Student: The target is a retroviral-like aspartic protease family protein from the PVC group of bacteria, and the binder is an 87-residue minibinder. Here are the two starting sequences.
Target: MVRMVAEMGEIRVDVTLSNAVDEGIARRGGMSMEEVRQDTVEAIVDTGAVRSCIPAALAQKLGLEVTERMSVELADGNSQVVGLTEPIRFQLLDRSTTEQAWVLGNEVLIGQTVLETTDLLADCGNQRLIPNPEHPDGPVLKVKSVIGGL
Starting binder: MKFKKNFKSKADKIIYEVVMDLFEDIIELGISWPKSIKRMLKGMIKAMKKKMKEYNISEKDVIDFLERNPEIYDIIIDLAKIALGLR

Predicted structure:
Amino acid sequence: MVRMVAEMGEIRVDVTLSNAVDEGIARRGGMSMEEVRQDTVEAIVDTGAVRSCIPAALAQKLGLEVTERMSVELADGNSQVVGLTEPIRFQLLDRSTTEQAWVLGNEVLIGQTVLETTDLLADCGNQRLIPNPEHPDGPVLKVKSVIGGL
Amino acid sequence: MKFKKNFKSKADKIIYEVVMDLFEDIIELGISWPKSIKRMLKGMIKAMKKKMKEYNISEKDVIDFLERNPEIYDIIIDLAKIALGLR
């Protein structure tokens, strides 16, 4: 029913989201790995978004502090005040990156920066993320010069 | 930031590494939230206590290390002030 409409060009992927502060503490022996707050959920890939988004309930479950709140305009013309989380480790397709996310919406949205940092490509024709085929041995990050490509 | 030079002992090296792990995490993650700094400091203290037990490092060893490394001590104090909401 609604599922079929959601699959028309929509890419969904399982992502594990972890509190990056918890992970750092645990990695150094300051807490157990079982105490690291994390959750695995189905996310939607949103190539129209620069920064990823997570629901408020998930931010709370992961124990993420939220920074300064900002007004954003939704597609229906209404405004919503949103915050920016502490760093979250996004783990998907055996790759990971650590970033802040907007607290917004009812589902996890994976934005452009996560895809770029993990070197994953959206294959909209097959409704999936794939590893960048130009980099068969793992992620390659290109450093772009901000001083005009000298 | 690099502070290490002339480690007086193996104890100093271990203490230094535990403290530098904290500083590196704060810098790399860009952490400034008081509650998170507080949790990270508590985590460092727990990690230090584990290393002290494992390698027979005394509280005096840690105090002496901080006295010889006032720049490191000052950063820890600054982080503690942030954690408590002080300026």
Where do they meet?

Tutor: The binder uses its first two helices and the loop between them. The target offers a helical stretch with Ala20, Val21, Asp22, Ile25, Arg27 and Arg28, a loop with Gly29 and Gly30, and a second loop region with Glu65, Glu86 and Pro87. So the surface mixes greasy patches, positive arginines, negative glutamates and bare glycine backbone. One caution covers everything below: the structures, and every gain, loss or tie in binding, are computer estimates, not measurements.

Student: Begin with lysine 46 to tryptophan. Binder Lys46 is on helix 2, resting against target Gly30. What does the big aromatic ring do?

Tutor: Computed binding goes down sharply, so the starting design remains the parent. Trp46 covers both Gly29 and Gly30, but contacts are lost nearby: binder Lys50 gives up its hydrogen bond to the backbone of Gly29, Leu29 leaves Val21, and Met40 leaves Ile25. Ser36 gains a touch on Val21. The ring is probably too bulky for this glycine loop.

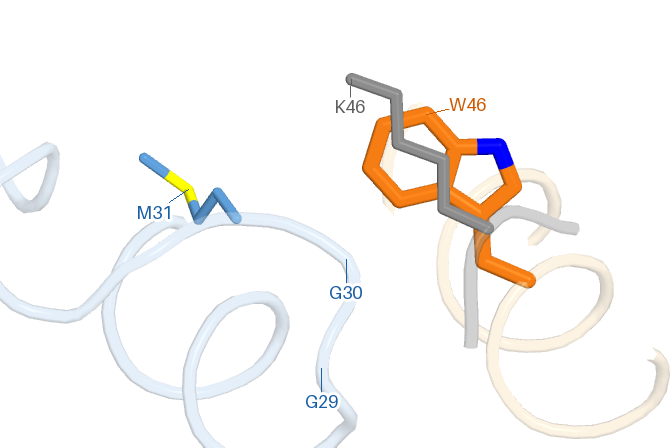
Lysine 46 to tryptophan, with the old side chain gray, the new one orange and target residues Gly29, Gly30 and Met31 blue. These views use one predicted model apiece and draw its polar contacts as dashes; the discussion ignores those that don't recur across predictions.

Student: At the same place, try lysine 46 to asparagine. That trades a long, charged chain for a short, neutral, polar one.

Tutor: This one is predicted to bind more tightly, and it becomes the parent. Asn46 still sits against Gly30, and its side chain now hydrogen-bonds to that residue's backbone. Glycine has no side chain to grip, so a small polar group that reaches the backbone plausibly suits it.

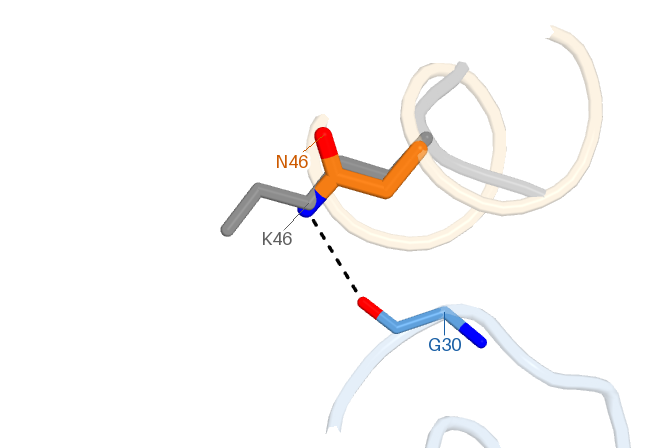
Lysine 46 to asparagine, shown beside target Gly30.

Student: Next is serine 36 to tyrosine. Binder Ser36, on helix 2, hydrogen-bonds to target Glu86. Tyrosine also has a hydroxyl, so could it do the same job?

Tutor: It is predicted to bind far more weakly, and the parent stays. The model doesn't settle on a reliable position for Tyr36, so its contacts can't be read. Size is the likely problem, since tyrosine keeps a hydroxyl but adds a whole ring.

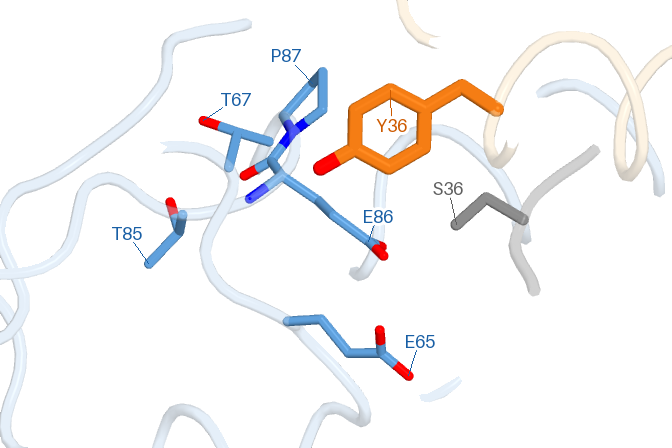
Serine 36 to tyrosine, with target residues Glu65, Thr67, Thr85, Glu86 and Pro87.

Student: Consider aspartate 21 to leucine. Asp21 is on helix 1 and forms a salt bridge with target Arg28.

Tutor: Computed binding goes down, and the change is dropped. Leu21 still lies against Arg28, but an uncharged side chain can't form the salt bridge. That loss may contribute, though one substitution can't show that an acid is needed here.

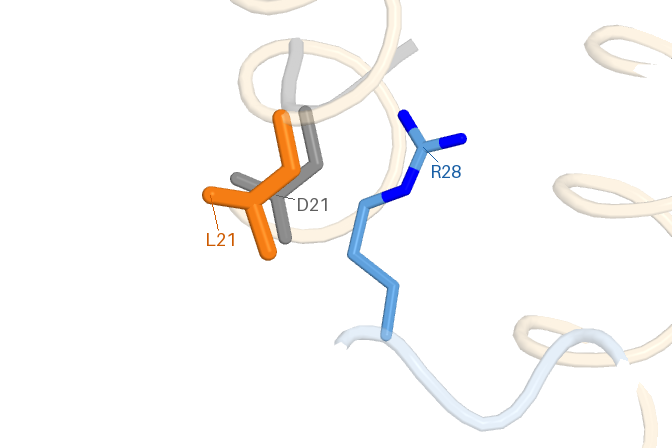
Aspartate 21 to leucine, facing target Arg28.

Student: Now leucine 29 to proline. Leu29 is on helix 1, and it touches Ala20, Val21 and Pro87 on the target.

Tutor: The prediction is much weaker binding, so Leu29 stays. Pro29 has no dependable modelled position, which leaves its contacts unknown. Proline commonly disrupts helices, so the damage may be to the binder's own shape as much as to the greasy contact.

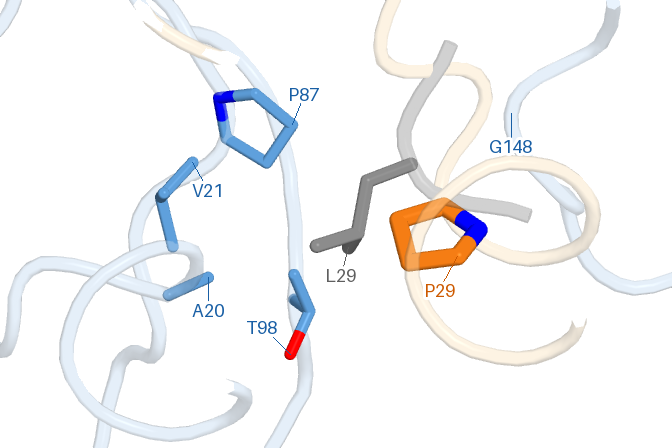
Leucine 29 to proline, with target residues Ala20, Val21, Pro87, Thr98 and Gly148.

Student: Back to helix 2, with serine 36 to aspartate. It is much smaller than tyrosine, but it brings a negative charge near Glu86.

Tutor: It too is predicted to bind far more weakly, and serine is kept. The hydrogen bond to Glu86 is replaced by two negative charges close together. Asp36 does touch Val21, and binder Lys35 picks up a salt bridge with Glu65, but neither makes up the loss. Charge repulsion is the likely reason.

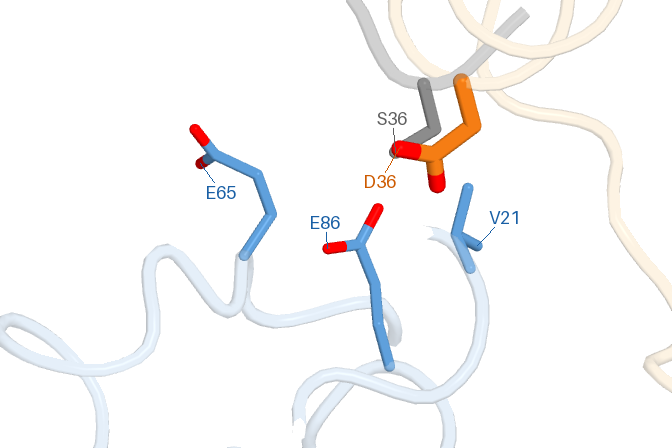
Serine 36 to aspartate, near target residues Val21, Glu65 and Glu86.

Student: What about isoleucine 31 to valine? Ile31 is in the loop between the helices, against Val21 and Pro87, and valine is just slightly smaller.

Tutor: Computed binding hardly moves, so the parent is unchanged. Val31 loses Pro87 and keeps only a faint contact with Val21. The shorter side chain reaches less, yet the cost is negligible, which suggests that those contacts carry little of the predicted binding.

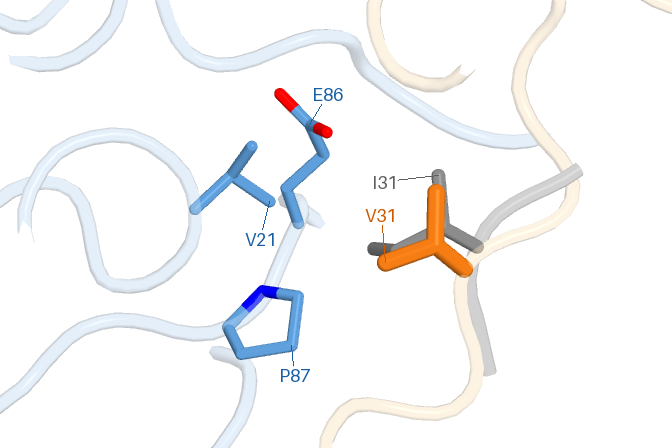
Isoleucine 31 to valine, with target residues Val21, Glu86 and Pro87.

Student: Position 46 again, this time asparagine 46 to histidine. Histidine is polar too, but larger.

Tutor: It is predicted to bind more weakly, and Asn46 stays. His46 remains against Gly30 but no longer hydrogen-bonds to its backbone. Elsewhere, binder Trp33 gains a contact with Val66. Losing that hydrogen bond is a reasonable explanation, with the larger ring perhaps adding to it.

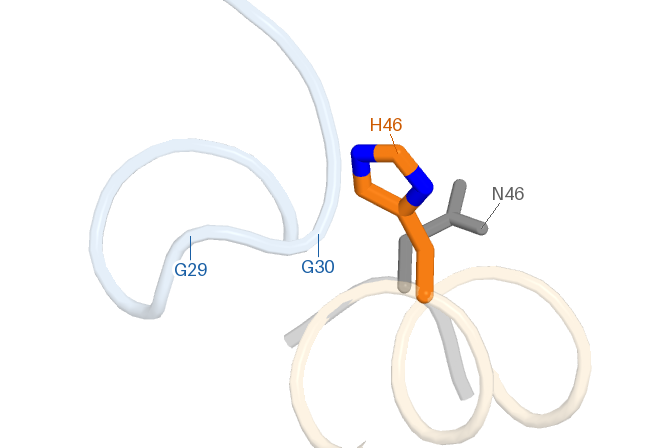
Asparagine 46 to histidine, beside target residues Gly29 and Gly30.

Student: Then tryptophan 33 to aspartate. Trp33 is in the loop and covers Glu65, Thr67 and Glu86. Wouldn't an acid be repelled there?

Tutor: Computed binding goes up, and Asp33 joins Asn46 in the parent. The contacts don't explain it well. Asp33 touches only Glu65, and its negative charge lies close to both Glu65 and Glu86, which should be unfavorable. Two neighbors gain contacts, Ile31 with Glu86 and Arg39 with Arg37, but it isn't clear that these account for the gain.

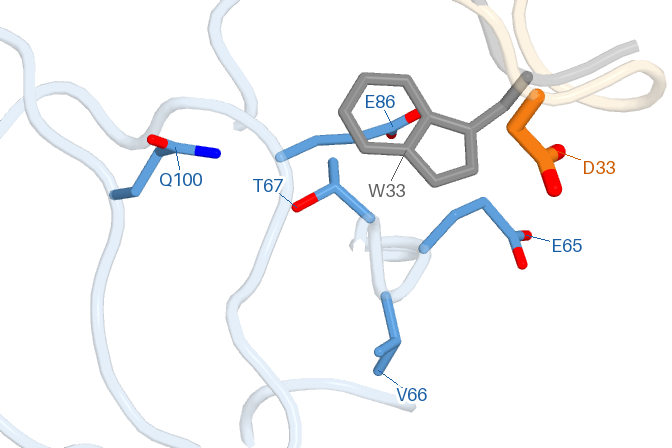
Tryptophan 33 to aspartate, with target residues Glu65, Val66, Thr67, Glu86 and Gln100.

Student: Try serine 36 to threonine, which keeps the hydroxyl and adds one methyl group.

Tutor: The result is a tie, so serine remains. Thr36 keeps the hydrogen bond to Glu86 and also touches Val21, while Arg39 lets go of Arg37. A small side chain with a hydroxyl seems to be what matters, and the extra methyl is tolerated.

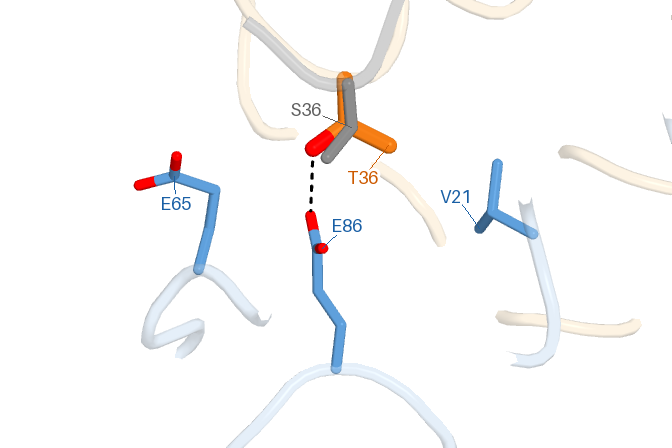
Serine 36 to threonine, near target residues Val21, Glu65 and Glu86.

Student: On helix 1, aspartate 25 to tyrosine. In this parent, Asp25 has a salt bridge with Arg28.

Tutor: Predicted binding stays about level, and the change isn't carried forward. Tyr25 gives up the salt bridge but hydrogen-bonds to the backbone of Ala20 and lies against Ala20, Gly24 and Arg28. Around it, Leu22 gains Arg28 and Ile31 swaps Glu86 for Pro87, while Leu29 loses Val21 and Arg39 loses Arg37. The new contacts may roughly offset the lost charge pair, with Asp21 still there to pair with Arg28.

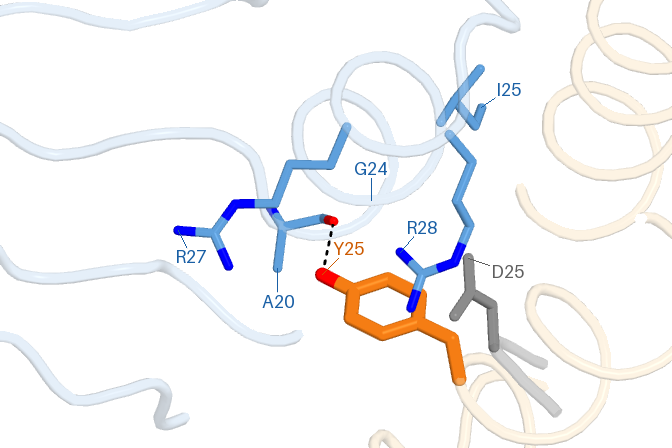
Aspartate 25 to tyrosine, with target residues Ala20, Gly24, Ile25, Arg27 and Arg28.

Student: Now alanine 47 to leucine. Ala47 is on helix 2, just grazing Arg28, Gly29 and Gly30. Would a larger greasy side chain fill space?

Tutor: It is predicted to bind far more weakly, and alanine is kept. Leu47 makes fuller contact with Arg28 and Gly29, and Lys35 gains a salt bridge with Glu65, but Ile31 loses Glu86. More contact doesn't mean better binding here. The added bulk probably crowds a tight spot.

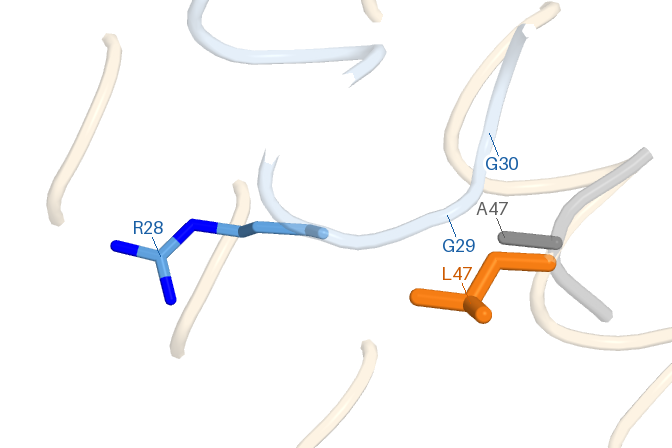
Alanine 47 to leucine, against target residues Arg28, Gly29 and Gly30.

Student: Asparagine 46 to aspartate keeps almost the same size. Does it keep the benefit?

Tutor: No, computed binding falls a long way and Asn46 stays. The model gives no trustworthy position for Asp46, so the fate of the hydrogen bond to Gly30 is unknown. Because the two side chains are so similar in size, the negative charge is the likely culprit.

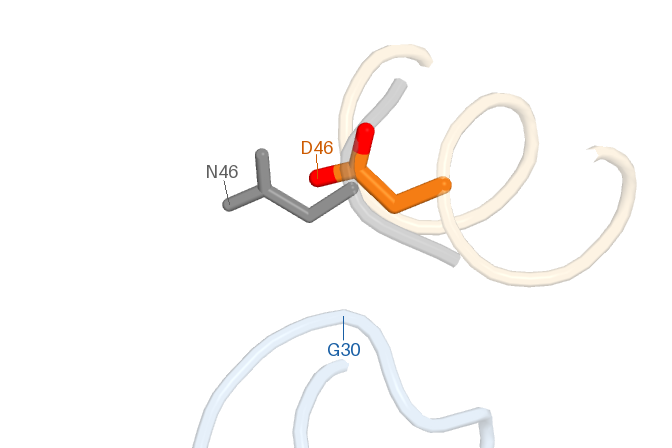
Asparagine 46 to aspartate, beside target Gly30.

Student: Return to helix 1 with aspartate 21 to glycine. That removes the side chain, and the salt bridge to Arg28 with it.

Tutor: Even so, it is predicted to bind more tightly, and the parent now carries Gly21, Asp33 and Asn46. Gly21 hydrogen-bonds to Arg28 through its own backbone, and binder Glu24 forms a salt bridge with the same arginine. One acid appears to take over from another, which may explain why losing Asp21 does no harm.

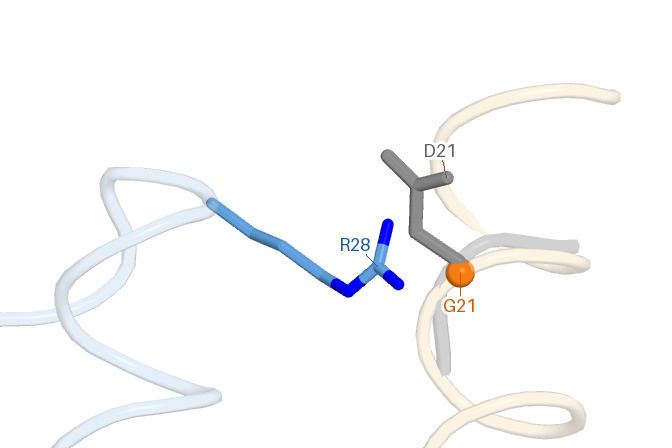
Aspartate 21 to glycine, facing target Arg28.

Student: What of serine 32 to threonine? Ser32 is in the loop, with no lasting contact with the target.

Tutor: Nothing much happens to computed binding, and the parent keeps serine. Thr32 makes no steady contact with the target either, so a small change with little effect is unsurprising.

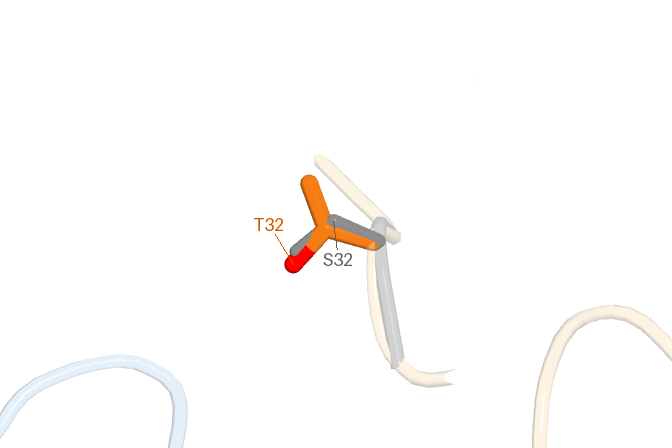
Serine 32 to threonine, where no target residue is close enough to be drawn.

Student: Aspartate 25 to tyrosine comes up again, now with Gly21 in the parent. Here Asp25 has salt bridges with both Arg27 and Arg28. Does the background matter?

Tutor: It seems to, because this time the change is predicted to bind more weakly, and Asp25 stays. Tyr25 again hydrogen-bonds to the backbone of Ala20 and touches Ala20, Gly24 and Arg28. Leu22 gains Ile25 and Arg28, and Ile31 gains Pro87, but Leu29 loses Val21. Glu24 also loses its salt bridge with Arg28. With Asp21 already gone, the arginines are left short of negative partners, which is a plausible reason for the drop.

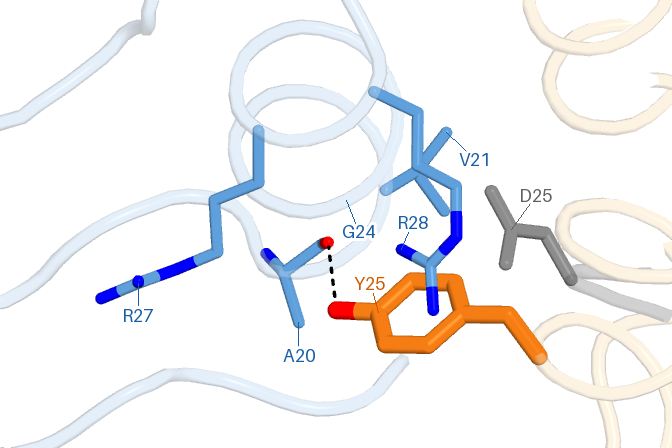
Aspartate 25 to tyrosine in the Gly21 background, with target residues Ala20, Val21, Gly24, Arg27 and Arg28.

Student: Last, glycine 21 to tyrosine, which puts a large aromatic side chain where there is none.

Tutor: Computed binding comes out about even, so Gly21 stays. Tyr21 lies against Arg28, but the backbone hydrogen bond and Glu24's salt bridge to that arginine are lost. Asp25 also loses some contact with Arg28, and Met40 loses Ile25. An aromatic ring can sit well against an arginine, which might balance those losses.

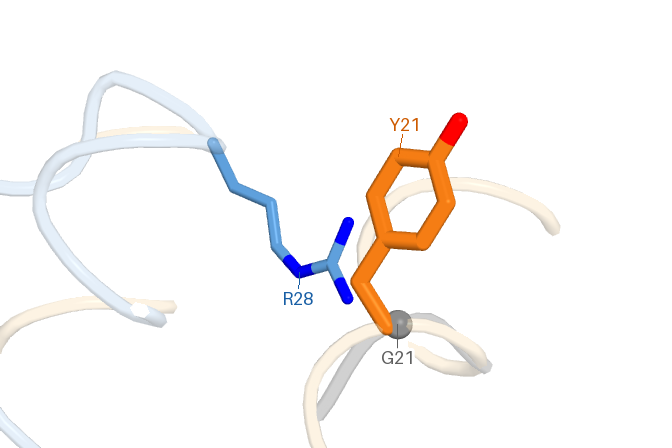
Glycine 21 to tyrosine, against target Arg28.

Student: So which design finishes best?

Tutor: The one with three changes from the start: aspartate 21 to glycine, tryptophan 33 to aspartate and lysine 46 to asparagine. It is predicted to bind much more tightly than the starting design, and its modelled interface is confident.
Final binder: MKFKKNFKSKADKIIYEVVMGLFEDIIELGISDPKSIKRMLKGMINAMKKKMKEYNISEKDVIDFLERNPEIYDIIIDLAKIALGLR

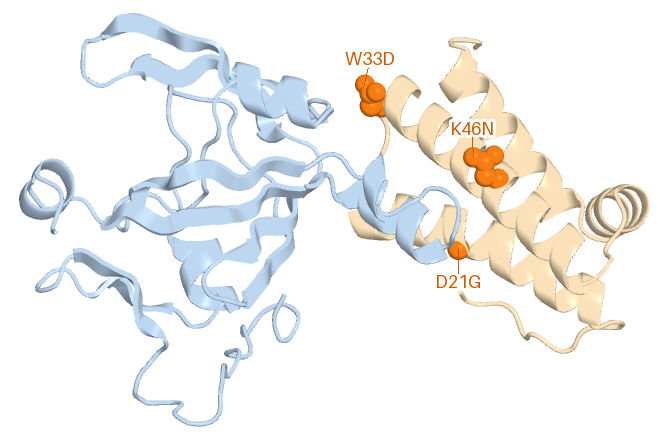
The whole final complex, with the target pale blue, the binder pale orange and the side chains that differ from the start as orange spheres.

Student: What does this target want from a binder, then?

Tutor: Facing Arg27 and Arg28, the predictions favor negative charge on helix 1. Asp25 and Glu24 supply it in the final design. Position 21 needn't be acidic: glycine does better than aspartate, and tyrosine matches glycine, while leucine scored worse in an earlier background. Tyrosine at 25 is tolerable with Asp21 present but costly with Gly21.

Against the glycine loop, they favor a small, neutral, polar side chain at 46. Asparagine beats lysine, while tryptophan, histidine and aspartate all lose ground. Position 47 should stay small, since leucine there is costly.

Near Glu86, position 36 wants a small side chain with a hydroxyl. Serine and threonine tie, and tyrosine and aspartate are both poor. Yet aspartate at 33 helps beside the same glutamate, for reasons the contacts don't reveal, so "no acids near acids" is not a safe rule for the whole site.

For the greasy patch, keep Leu29 and avoid proline there; other side chains at 29 are untested. Position 31 accepts isoleucine or valine. Lys35, Arg39, Met40 and Lys50 also touch the target in the final model, through Glu65, Asp22, the Val21 and Ile25 patch, and the Gly29 backbone respectively. None of them was varied, so their importance is only suggested by their contacts.